User: A lone histidine sits among the arginines, acidic residues and small hydrophobic side chains of a mostly helical site on my target, a DUF2203 family protein from Actinomycetota.

The target sequence is: MRDPSADPRLYRVRHFTPAEANAELEHVRPLVERLVEHRRAHVAALARQEELEGRIRGNGGGIPPAVLAEATAAVEREARSLARTVDEIAEHGAEVKDLDEGLIDFPALHRGETVLLCWRLGEDEIRYWHRVADGFAGRRPVEELDDSASK

My starting design, an 81-residue minibinder, is: PSKENIDQAFKLRRLLRMLESILEIFGGFSTITGVMKEIIIDEIEAIVDPDEAKKLKKKVEKAKNIEEIIEFIKEYIEELQ

Structure prediction before any mutation:
């Protein structure tokens, strides 16, 4: 069955060559660095909020209201920062695939089929691609990419 | 409504305010990504008992946009009242 939510824009998805994706990476890398930082901060803020709320229930007091309010504000702030950063990365044509590892993909063509140029935070540049079904473990060197249809 | 239900409803309304703020960032029209769903699920799991969280998690995973998630959380809050 064809999924009606399957984005018709998939037929109009912007595809990148490795050179084009690497040009975008100059702008996207700092965003991914901040993304991972915001992810860690959000996880920590949520754990702190939960801890404080548990102590209030169990102890009945002793936590100043401002301490819980600060923890709650941190959760909200970091969640908003994550959402904003994901959106900024998408504006550059990349999709975030893993918040903890800082993994992103750029759509590319291989023999007329959409594949994914794959980059993880810490790598110098985009050097790998994989078929959608293969995922990160199936990464292949960009030298094997046949984007001749795009030329 | 039970004390537990009142407490959960308060925390879920706090989550709703956050989701509405995020929706505003996207200009009120958002296709939700898997990573954004992960963030929302983390928040739900911090609020709701594990069995109920599993049910809500399944609904988040099926949602097509943030608006759908806001709506079923509102429905869940009403059930707590």
């Amino acid at each position: 069955m064809r999924d009606p939510s399957a984005d018709p824009r998939l037929y109009r998805v912007r595809h990148f060559t490795p050179a084009e994706a690497n040009a975008e990476l100059e702008h996207v890398r700092p965003l991914v660095e901040r993304l991972v930082e915001h992810r860690r901060a959000h996880v920590a803020a949520l754990a702190r909020q939960e801890e404080l709320e548990g102590r209030i229930r169990g102890n009945g007091g002793g936590i100043p209201p401002a301490v819980l309010a600060e923890a709650t504000a941190a959760v909200e702030r970091e969640a908003r920062s994550l959402a904003r950063t994901v959106d900024e990365i998408a504006e550059h044509g990349a999709e975030v695939k893993d918040l903890d590892e800082g993994l992103i993909d750029f759509p590319a063509l291989h023999r007329g089929e959409t594949v994914l140029l794959c980059w993880r935070l810490g790598e110098d540049e985009i050097r790998y691609w994989h078929r959608v079904a293969d995922g990160f473990a199936g990464r292949r060197p960009v030298e094997e990419l046949d984007d001749s249809a795009s030329k | 409504p039970s004390k537990e239900n009142i407490d959960q409803a308060f925390k879920l309304r706090r989550l709703l305010r956050m989701l509405e703020s995020i929706l505003e960032i996207f200009g009120g029209f958002s296709t939700i990504t898997g990573v954004m769903k992960e963030i929302i699920i983390d928040e739900i799991e911090a609020i709701v008992d594990p069995d109920e969280a599993k049910k809500l998690k399944k609904k988040v995973e099926k949602a097509k946009n943030i608006e759908e998630i806001i709506e079923f959380i509102k429905e869940y809050i009403e059930e707590l009242q």

How does the binder sit there?

Advisor: Its first two helices lie against the target's helices and reach a neighboring strand and loop. All structures and binding effects here come from computed predictions, not measurements.

User: What happens if I swap binder Arg17 to Trp?

Advisor: Arg17, in the first helix, has no steady contact with the target. The mutant scores below the starting design. Trp finds no partner either, while binder Arg14 shifts its salt bridge from target Glu53 to Glu76, and binder Met18 and Ile22 lose some packing. The bulky ring may disturb its neighbors.

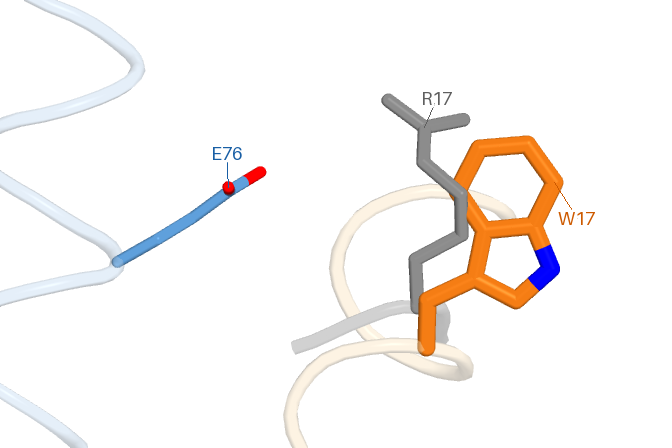
Binder Arg17 to Trp near target Glu76, with the old side chain gray, the new one orange and target residues blue. Dashes in these pictures mark polar contacts in a single prediction; some don't hold up in repeat predictions, and the text doesn't count them.

User: And Glu43 to Phe, in the binder's second helix?

Advisor: Glu43 lies against target His42 and hydrogen-bonds to it. With this swap the modelled interaction gets much weaker. Phe leaves the histidine for target Val75, and the binder's first helix loses several contacts. The new hydrophobic contact apparently cannot replace the polar pairing.

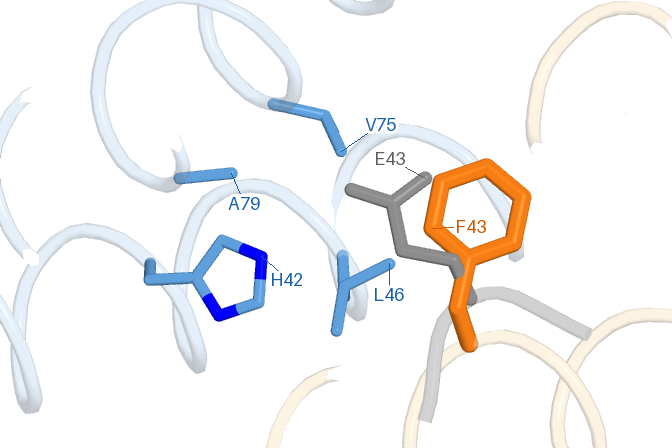
Binder Glu43 to Phe, with target His42, Leu46, Val75 and Ala79.

User: What about binder Ile39 to Tyr?

Advisor: Ile39, in the second helix, nestles against target Leu82 and Leu99. The mutant is far less likely to bind, by the model. It has no reliable predicted placement, so its contacts are unknown, but a long ring with a hydroxyl probably fits poorly between these leucines.

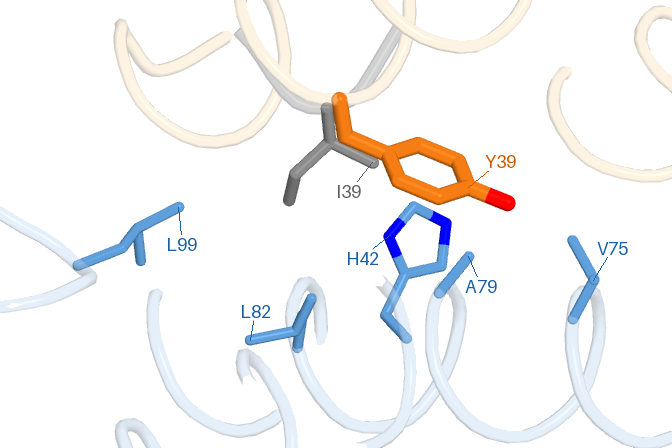
Binder Ile39 to Tyr, laid onto the earlier design's pose, with target His42, Val75, Ala79, Leu82 and Leu99.

User: Suppose I reverse a charge, with binder Lys11 to Glu?

Advisor: Lys11, in the first helix, forms a salt bridge with target Glu53, though it also sits near the positive target Arg57. This mutant scores below the starting design. The bridge is gone, and Glu11 faces a like charge in Glu53. That repulsion may also explain why packing loosens farther along the helix.

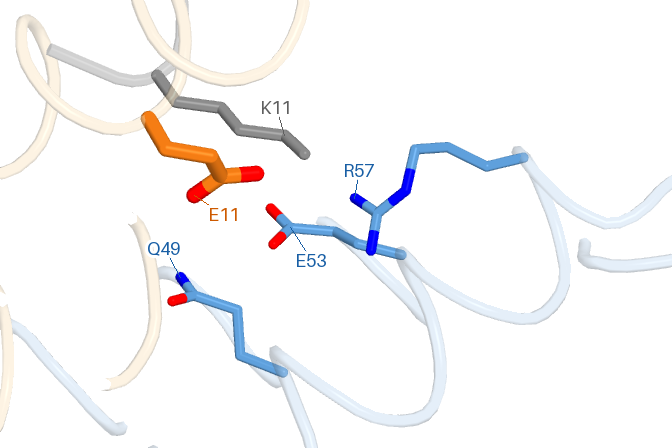
Binder Lys11 to Glu, with target Gln49, Glu53 and Arg57.

User: How does binder Arg14 to His fare?

Advisor: Arg14, a turn along the same helix, bridges to target Glu53 and rests on target Thr72. The modelled interaction gets weaker. His keeps the Thr72 contact but loses the bridge, probably because it is shorter and mostly uncharged.

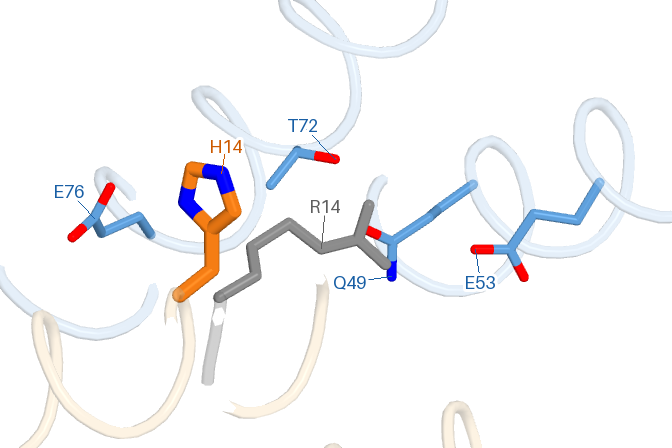
Binder Arg14 to His, with target Gln49, Glu53, Thr72 and Glu76.

User: And binder Leu16 to Val?

Advisor: Leu16 is in the first helix and makes no lasting target contact. The mutant scores about level with the starting design, which remains the best design so far. Val also stays clear of the target, which likely explains the indifference.

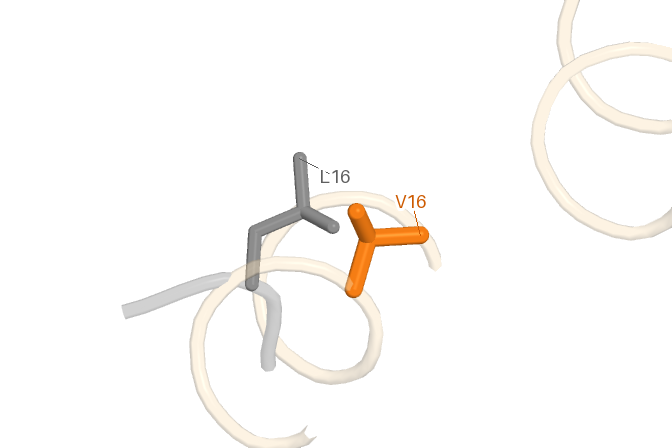
Binder Leu16 to Val, with no target residue near enough to draw.

User: What does binder Phe29 to Lys do?

Advisor: Phe29 sits in the loop between the first two helices, without a steady target partner. The mutant scores above the starting design and becomes the best design so far. Lys has no steady partner in this prediction either, while binder Ile25 gains contact with target Ala83 and binder Ile22 loses target Arg80. These contacts do not clearly explain the gain, though a charged residue may suit the loop better than a greasy ring.

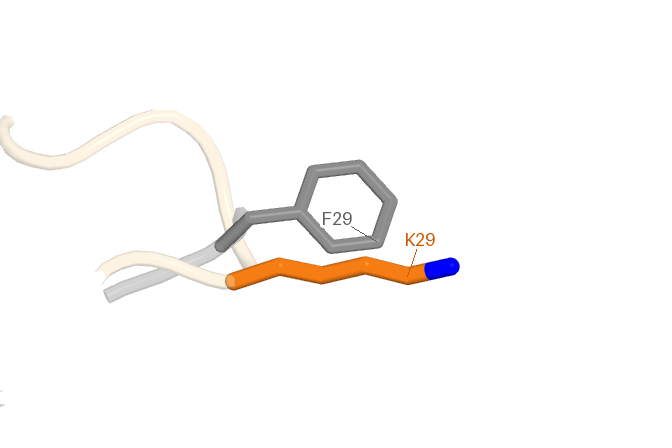
Binder Phe29 to Lys, with no target residue within drawing range.

User: Keeping Lys29, what about binder Arg14 to Tyr?

Advisor: Arg14 still pairs with target Glu53 and leans on target Thr72. By the model, the mutant is much less likely to bind than the best design so far. No dependable pose emerges. Like His, Tyr lacks arginine's flexible reach and firm positive charge, which this acidic patch seems to favor.

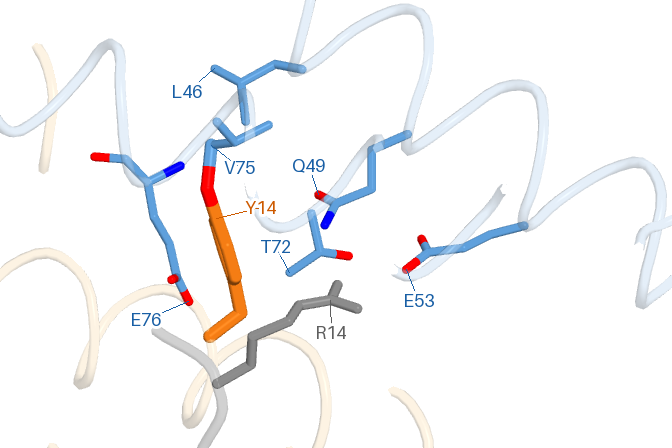
Binder Arg14 to Tyr, with target Leu46, Gln49, Glu53, Thr72, Val75 and Glu76.

User: And binder Ile22 to Phe?

Advisor: Ile22, in the first helix, covers target Ala79 and Ala83. The modelled interaction gets stronger, so Phe22 joins Lys29 in the best design so far. The ring covers the same alanines, whose tiny side chains plausibly leave room for a broader hydrophobic partner. Elsewhere, binder Arg14 trades target Glu53 for Glu76, and binder Asp7 loses a bridge to target Arg57.

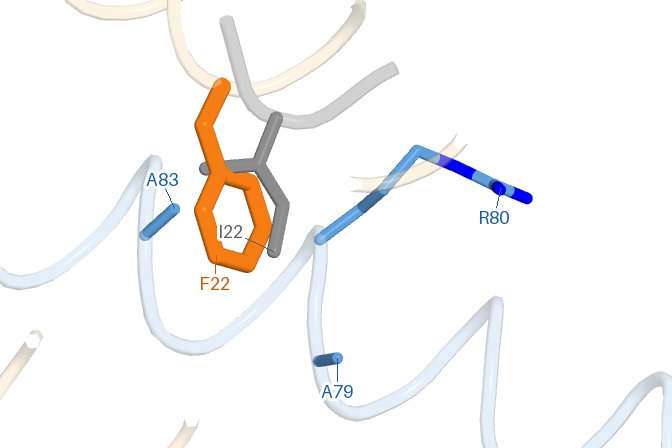
Binder Ile22 to Phe, with target Ala79, Arg80 and Ala83.

User: What about binder Thr33 to Ser?

Advisor: Thr33, in the loop before the second helix, only grazes target Val86 and Glu95. The modelled interaction is essentially unchanged, and Thr stays. Ser keeps the hydroxyl and still brushes Val86, so the missing methyl group seems to matter little.

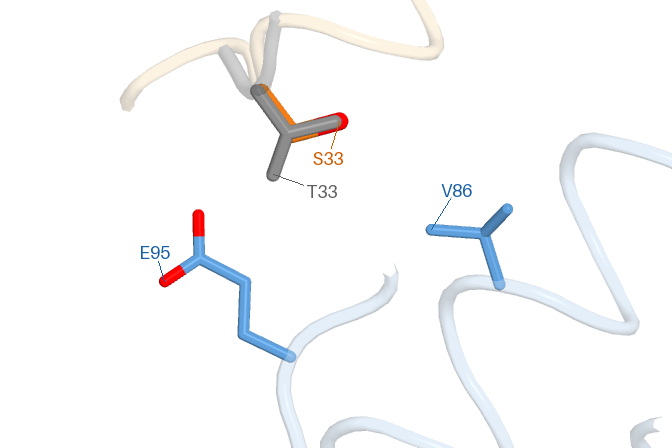
Binder Thr33 to Ser, with target Val86 and Glu95.

User: How about binder Glu38 to Met?

Advisor: Glu38, in the second helix, makes a salt bridge with target Arg39 but also lies near the negative target Asp100. The mutant scores far below the best design so far. Met settles against target Leu99 and gives up the bridge. Pairing with the arginine appears to be worth more than added packing and relief from the like charge.

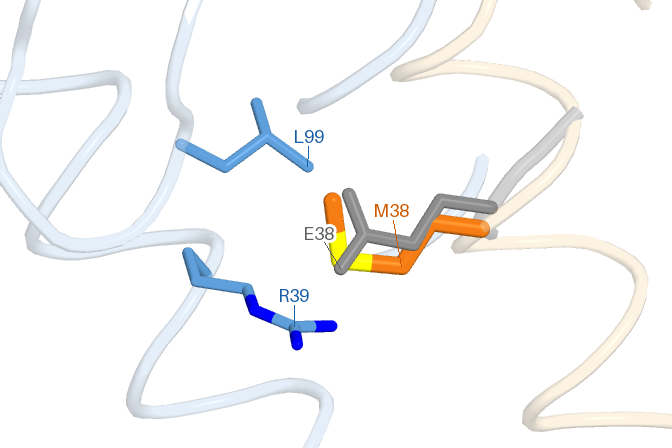
Binder Glu38 to Met, with target Arg39 and Leu99.

User: What if I change binder Ile25 to Tyr?

Advisor: Ile25, late in the first helix, fits against target Arg80, Ala83 and Arg84. The modelled interaction weakens sharply. Tyr manages only a glancing contact with Arg84. Compact isoleucine can probably tuck in beside the arginines' carbon stems where a long, rigid ring cannot.

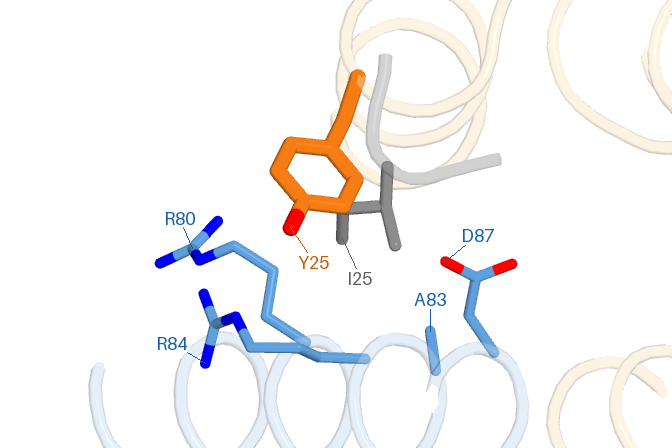
Binder Ile25 to Tyr, with target Arg80, Ala83, Arg84 and Asp87.

User: And binder Glu4 to Trp?

Advisor: Glu4, near the start of the first helix, has no regular target partner. The mutant is about as likely to bind, by the model, as the best design so far, and is not carried forward. Trp does lie against target Arg57, but this contact at the rim seems to add little.

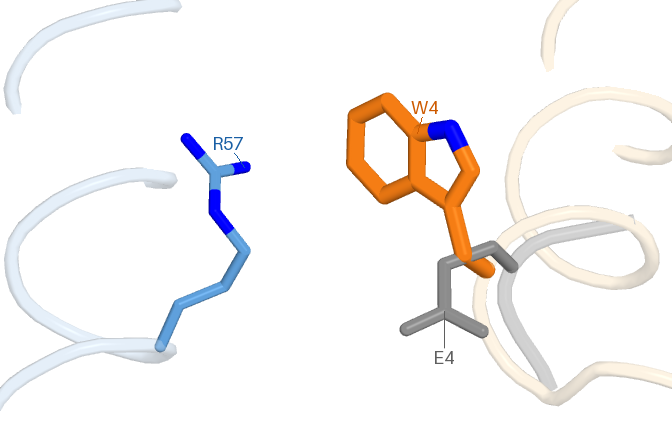
Binder Glu4 to Trp, with target Arg57.

User: Back in the loop, what does binder Lys29 to Leu do?

Advisor: In the best design so far, Lys29 now forms a salt bridge with target Asp87. The mutant scores below that design. Leu loses the bridge and finds nothing in its place. Both Phe and Leu trail Lys here, suggesting that a positive side chain suits this spot better than a hydrophobic one.

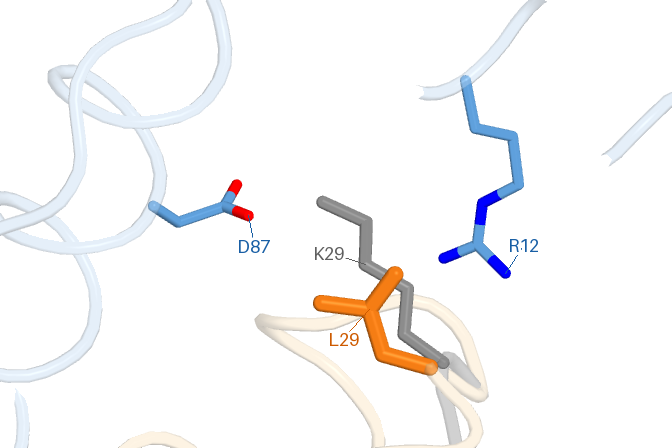
Binder Lys29 to Leu, with target Arg12 and Asp87.

User: And binder Thr33 to Val?

Advisor: Thr33 has just its light contact with target Val86 and Glu95. The mutant is less likely to bind, by the model. Val holds no steady target contact, and binder Arg14 moves from target Thr72 and Glu76 back to Glu53. Since Ser is tolerated and the threonine-sized Val is not, the hydroxyl may be what counts, perhaps by supporting the loop's shape.

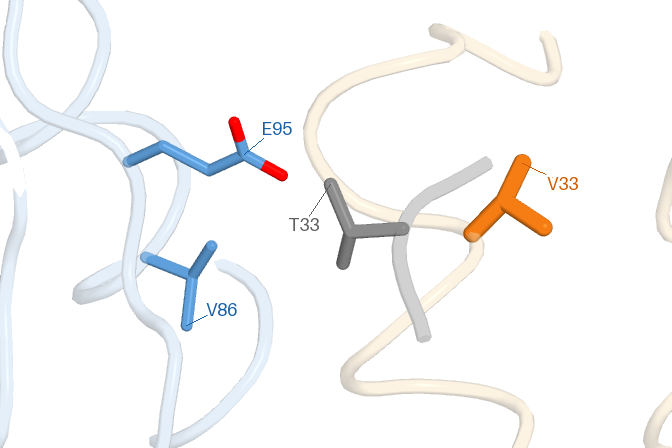
Binder Thr33 to Val, with target Val86 and Glu95.

User: What happens with binder Ile39 to Lys?

Advisor: Ile39 still sits against target Leu82 and Leu99. The modelled interaction gets far weaker. The binder adopts a different pose, in which Lys bridges to target Asp98 and Asp100, likely because burying a charge between leucines is costly. Taken with Tyr, this points to a need for a compact, nonpolar side chain.

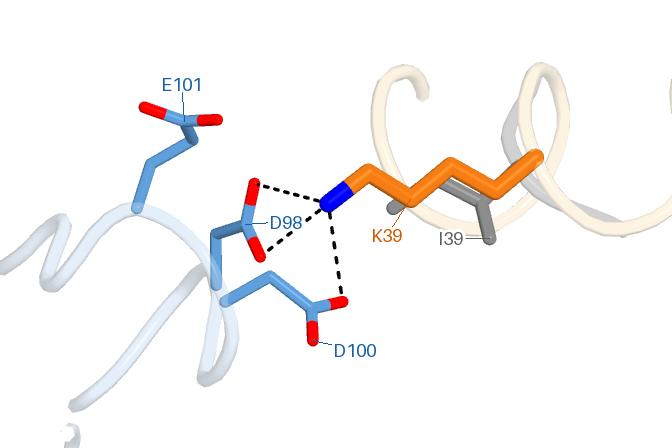
Binder Ile39 to Lys, with the old binder laid onto the new pose, beside target Asp98, Asp100 and Glu101.

User: How does binder Phe26 to Leu fare?

Advisor: Phe26, at the end of the first helix, lies across target Ala83 and Asp87. This mutant scores below the best design so far. Leu loses Ala83 and only skims Asp87, so it is probably too small to cover the same surface.

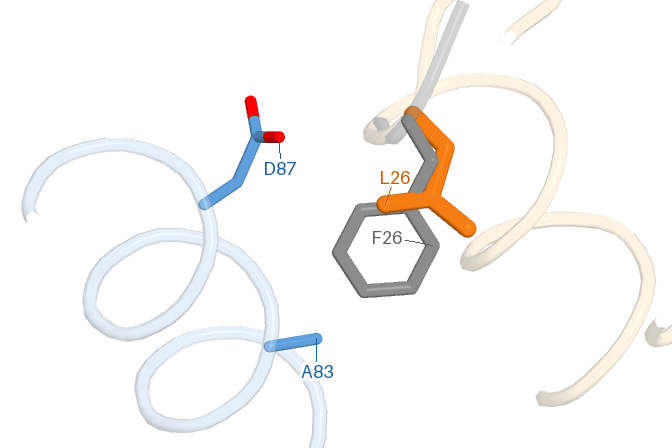
Binder Phe26 to Leu, with target Ala83 and Asp87.

User: And binder Phe26 to Ala?

Advisor: This swap replaces the same ring over target Ala83 and Asp87. The mutant is far less likely to bind, by the model, than the best design so far. Ala keeps neither contact, and a hydrogen bond gained between binder Ser21 and target Arg80 does not compensate. The decline from Phe through Leu to Ala suggests that coverage matters here.

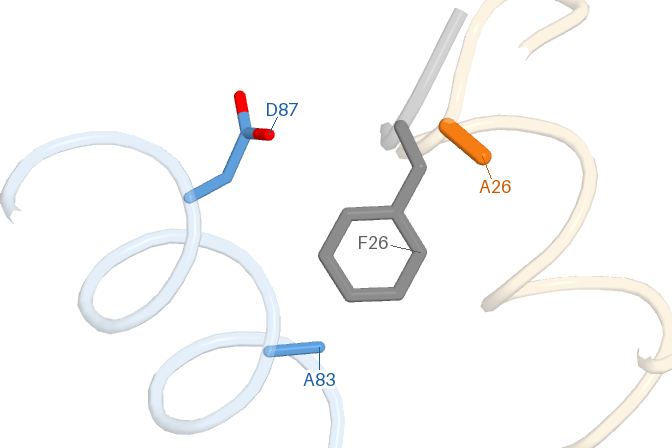
Binder Phe26 to Ala, with target Ala83 and Asp87.

User: What about binder Met18 to Leu?

Advisor: Met18, in the first helix, rests on target Ala79. The mutant scores above the best design so far and takes its place. Leu keeps Ala79 and adds target Arg80. Its branched, less flexible side chain may fit this surface more snugly, and it suits a helix well.

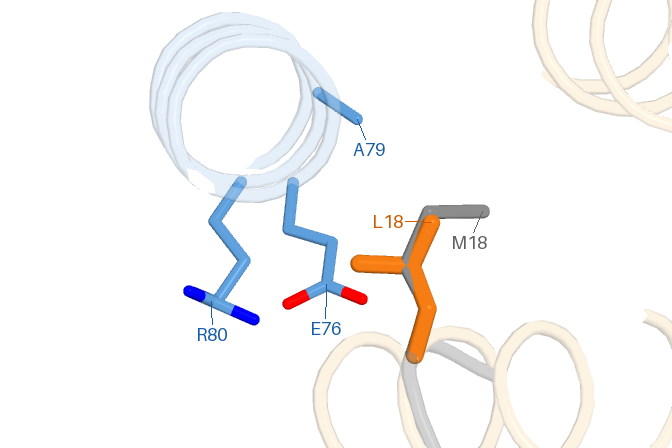
Binder Met18 to Leu, with target Glu76, Ala79 and Arg80.

User: Which design comes out best overall?

Advisor: The one combining Phe29 to Lys, Ile22 to Phe and Met18 to Leu. It scores far above the starting design, and its interface is predicted with confidence.

Its sequence is: PSKENIDQAFKLRRLLRLLESFLEIFGGKSTITGVMKEIIIDEIEAIVDPDEAKKLKKKVEKAKNIEEIIEFIKEYIEELQ

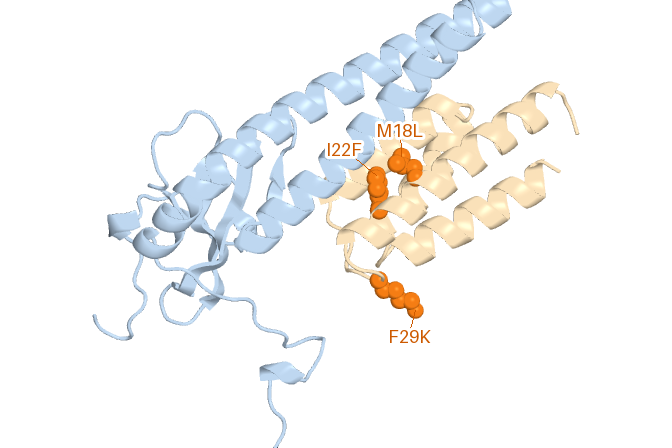
The whole final complex, with the target pale blue, the binder pale orange and side chains that differ from the start as orange spheres.

User: So what does this target want from a binder?

Advisor: The predictions favor hydrophobic cover, sized to each position, over the target helix bearing Ala79, Arg80 and Ala83. On the binder that means Leu18, aromatic rings at 22 and 26, and a compact Ile25. Binder Ile39 meets target Leu82 and Leu99 and is best kept compact and nonpolar. Binder Val35 and Met36 extend this packing, though no swap tests them.

Around that core, the predictions favor complementary polar partners: binder Lys11 for target Glu53, binder Arg14 for target Glu53 or Glu76, and binder Lys29 near target Asp87. On the binder's second helix, Glu38 and the untested Asp42 pair with target Arg39, and Glu43 hydrogen-bonds to target His42. A small hydroxyl-bearing residue suits binder position 33.

The predictions argue against shrinking binder Phe26, placing Tyr at 25 or 39, putting a charge at 39 or Trp at 17, and trading those polar partners for hydrophobic or like-charged residues. A new contact alone, such as binder Trp4 on target Arg57, need not improve predicted binding.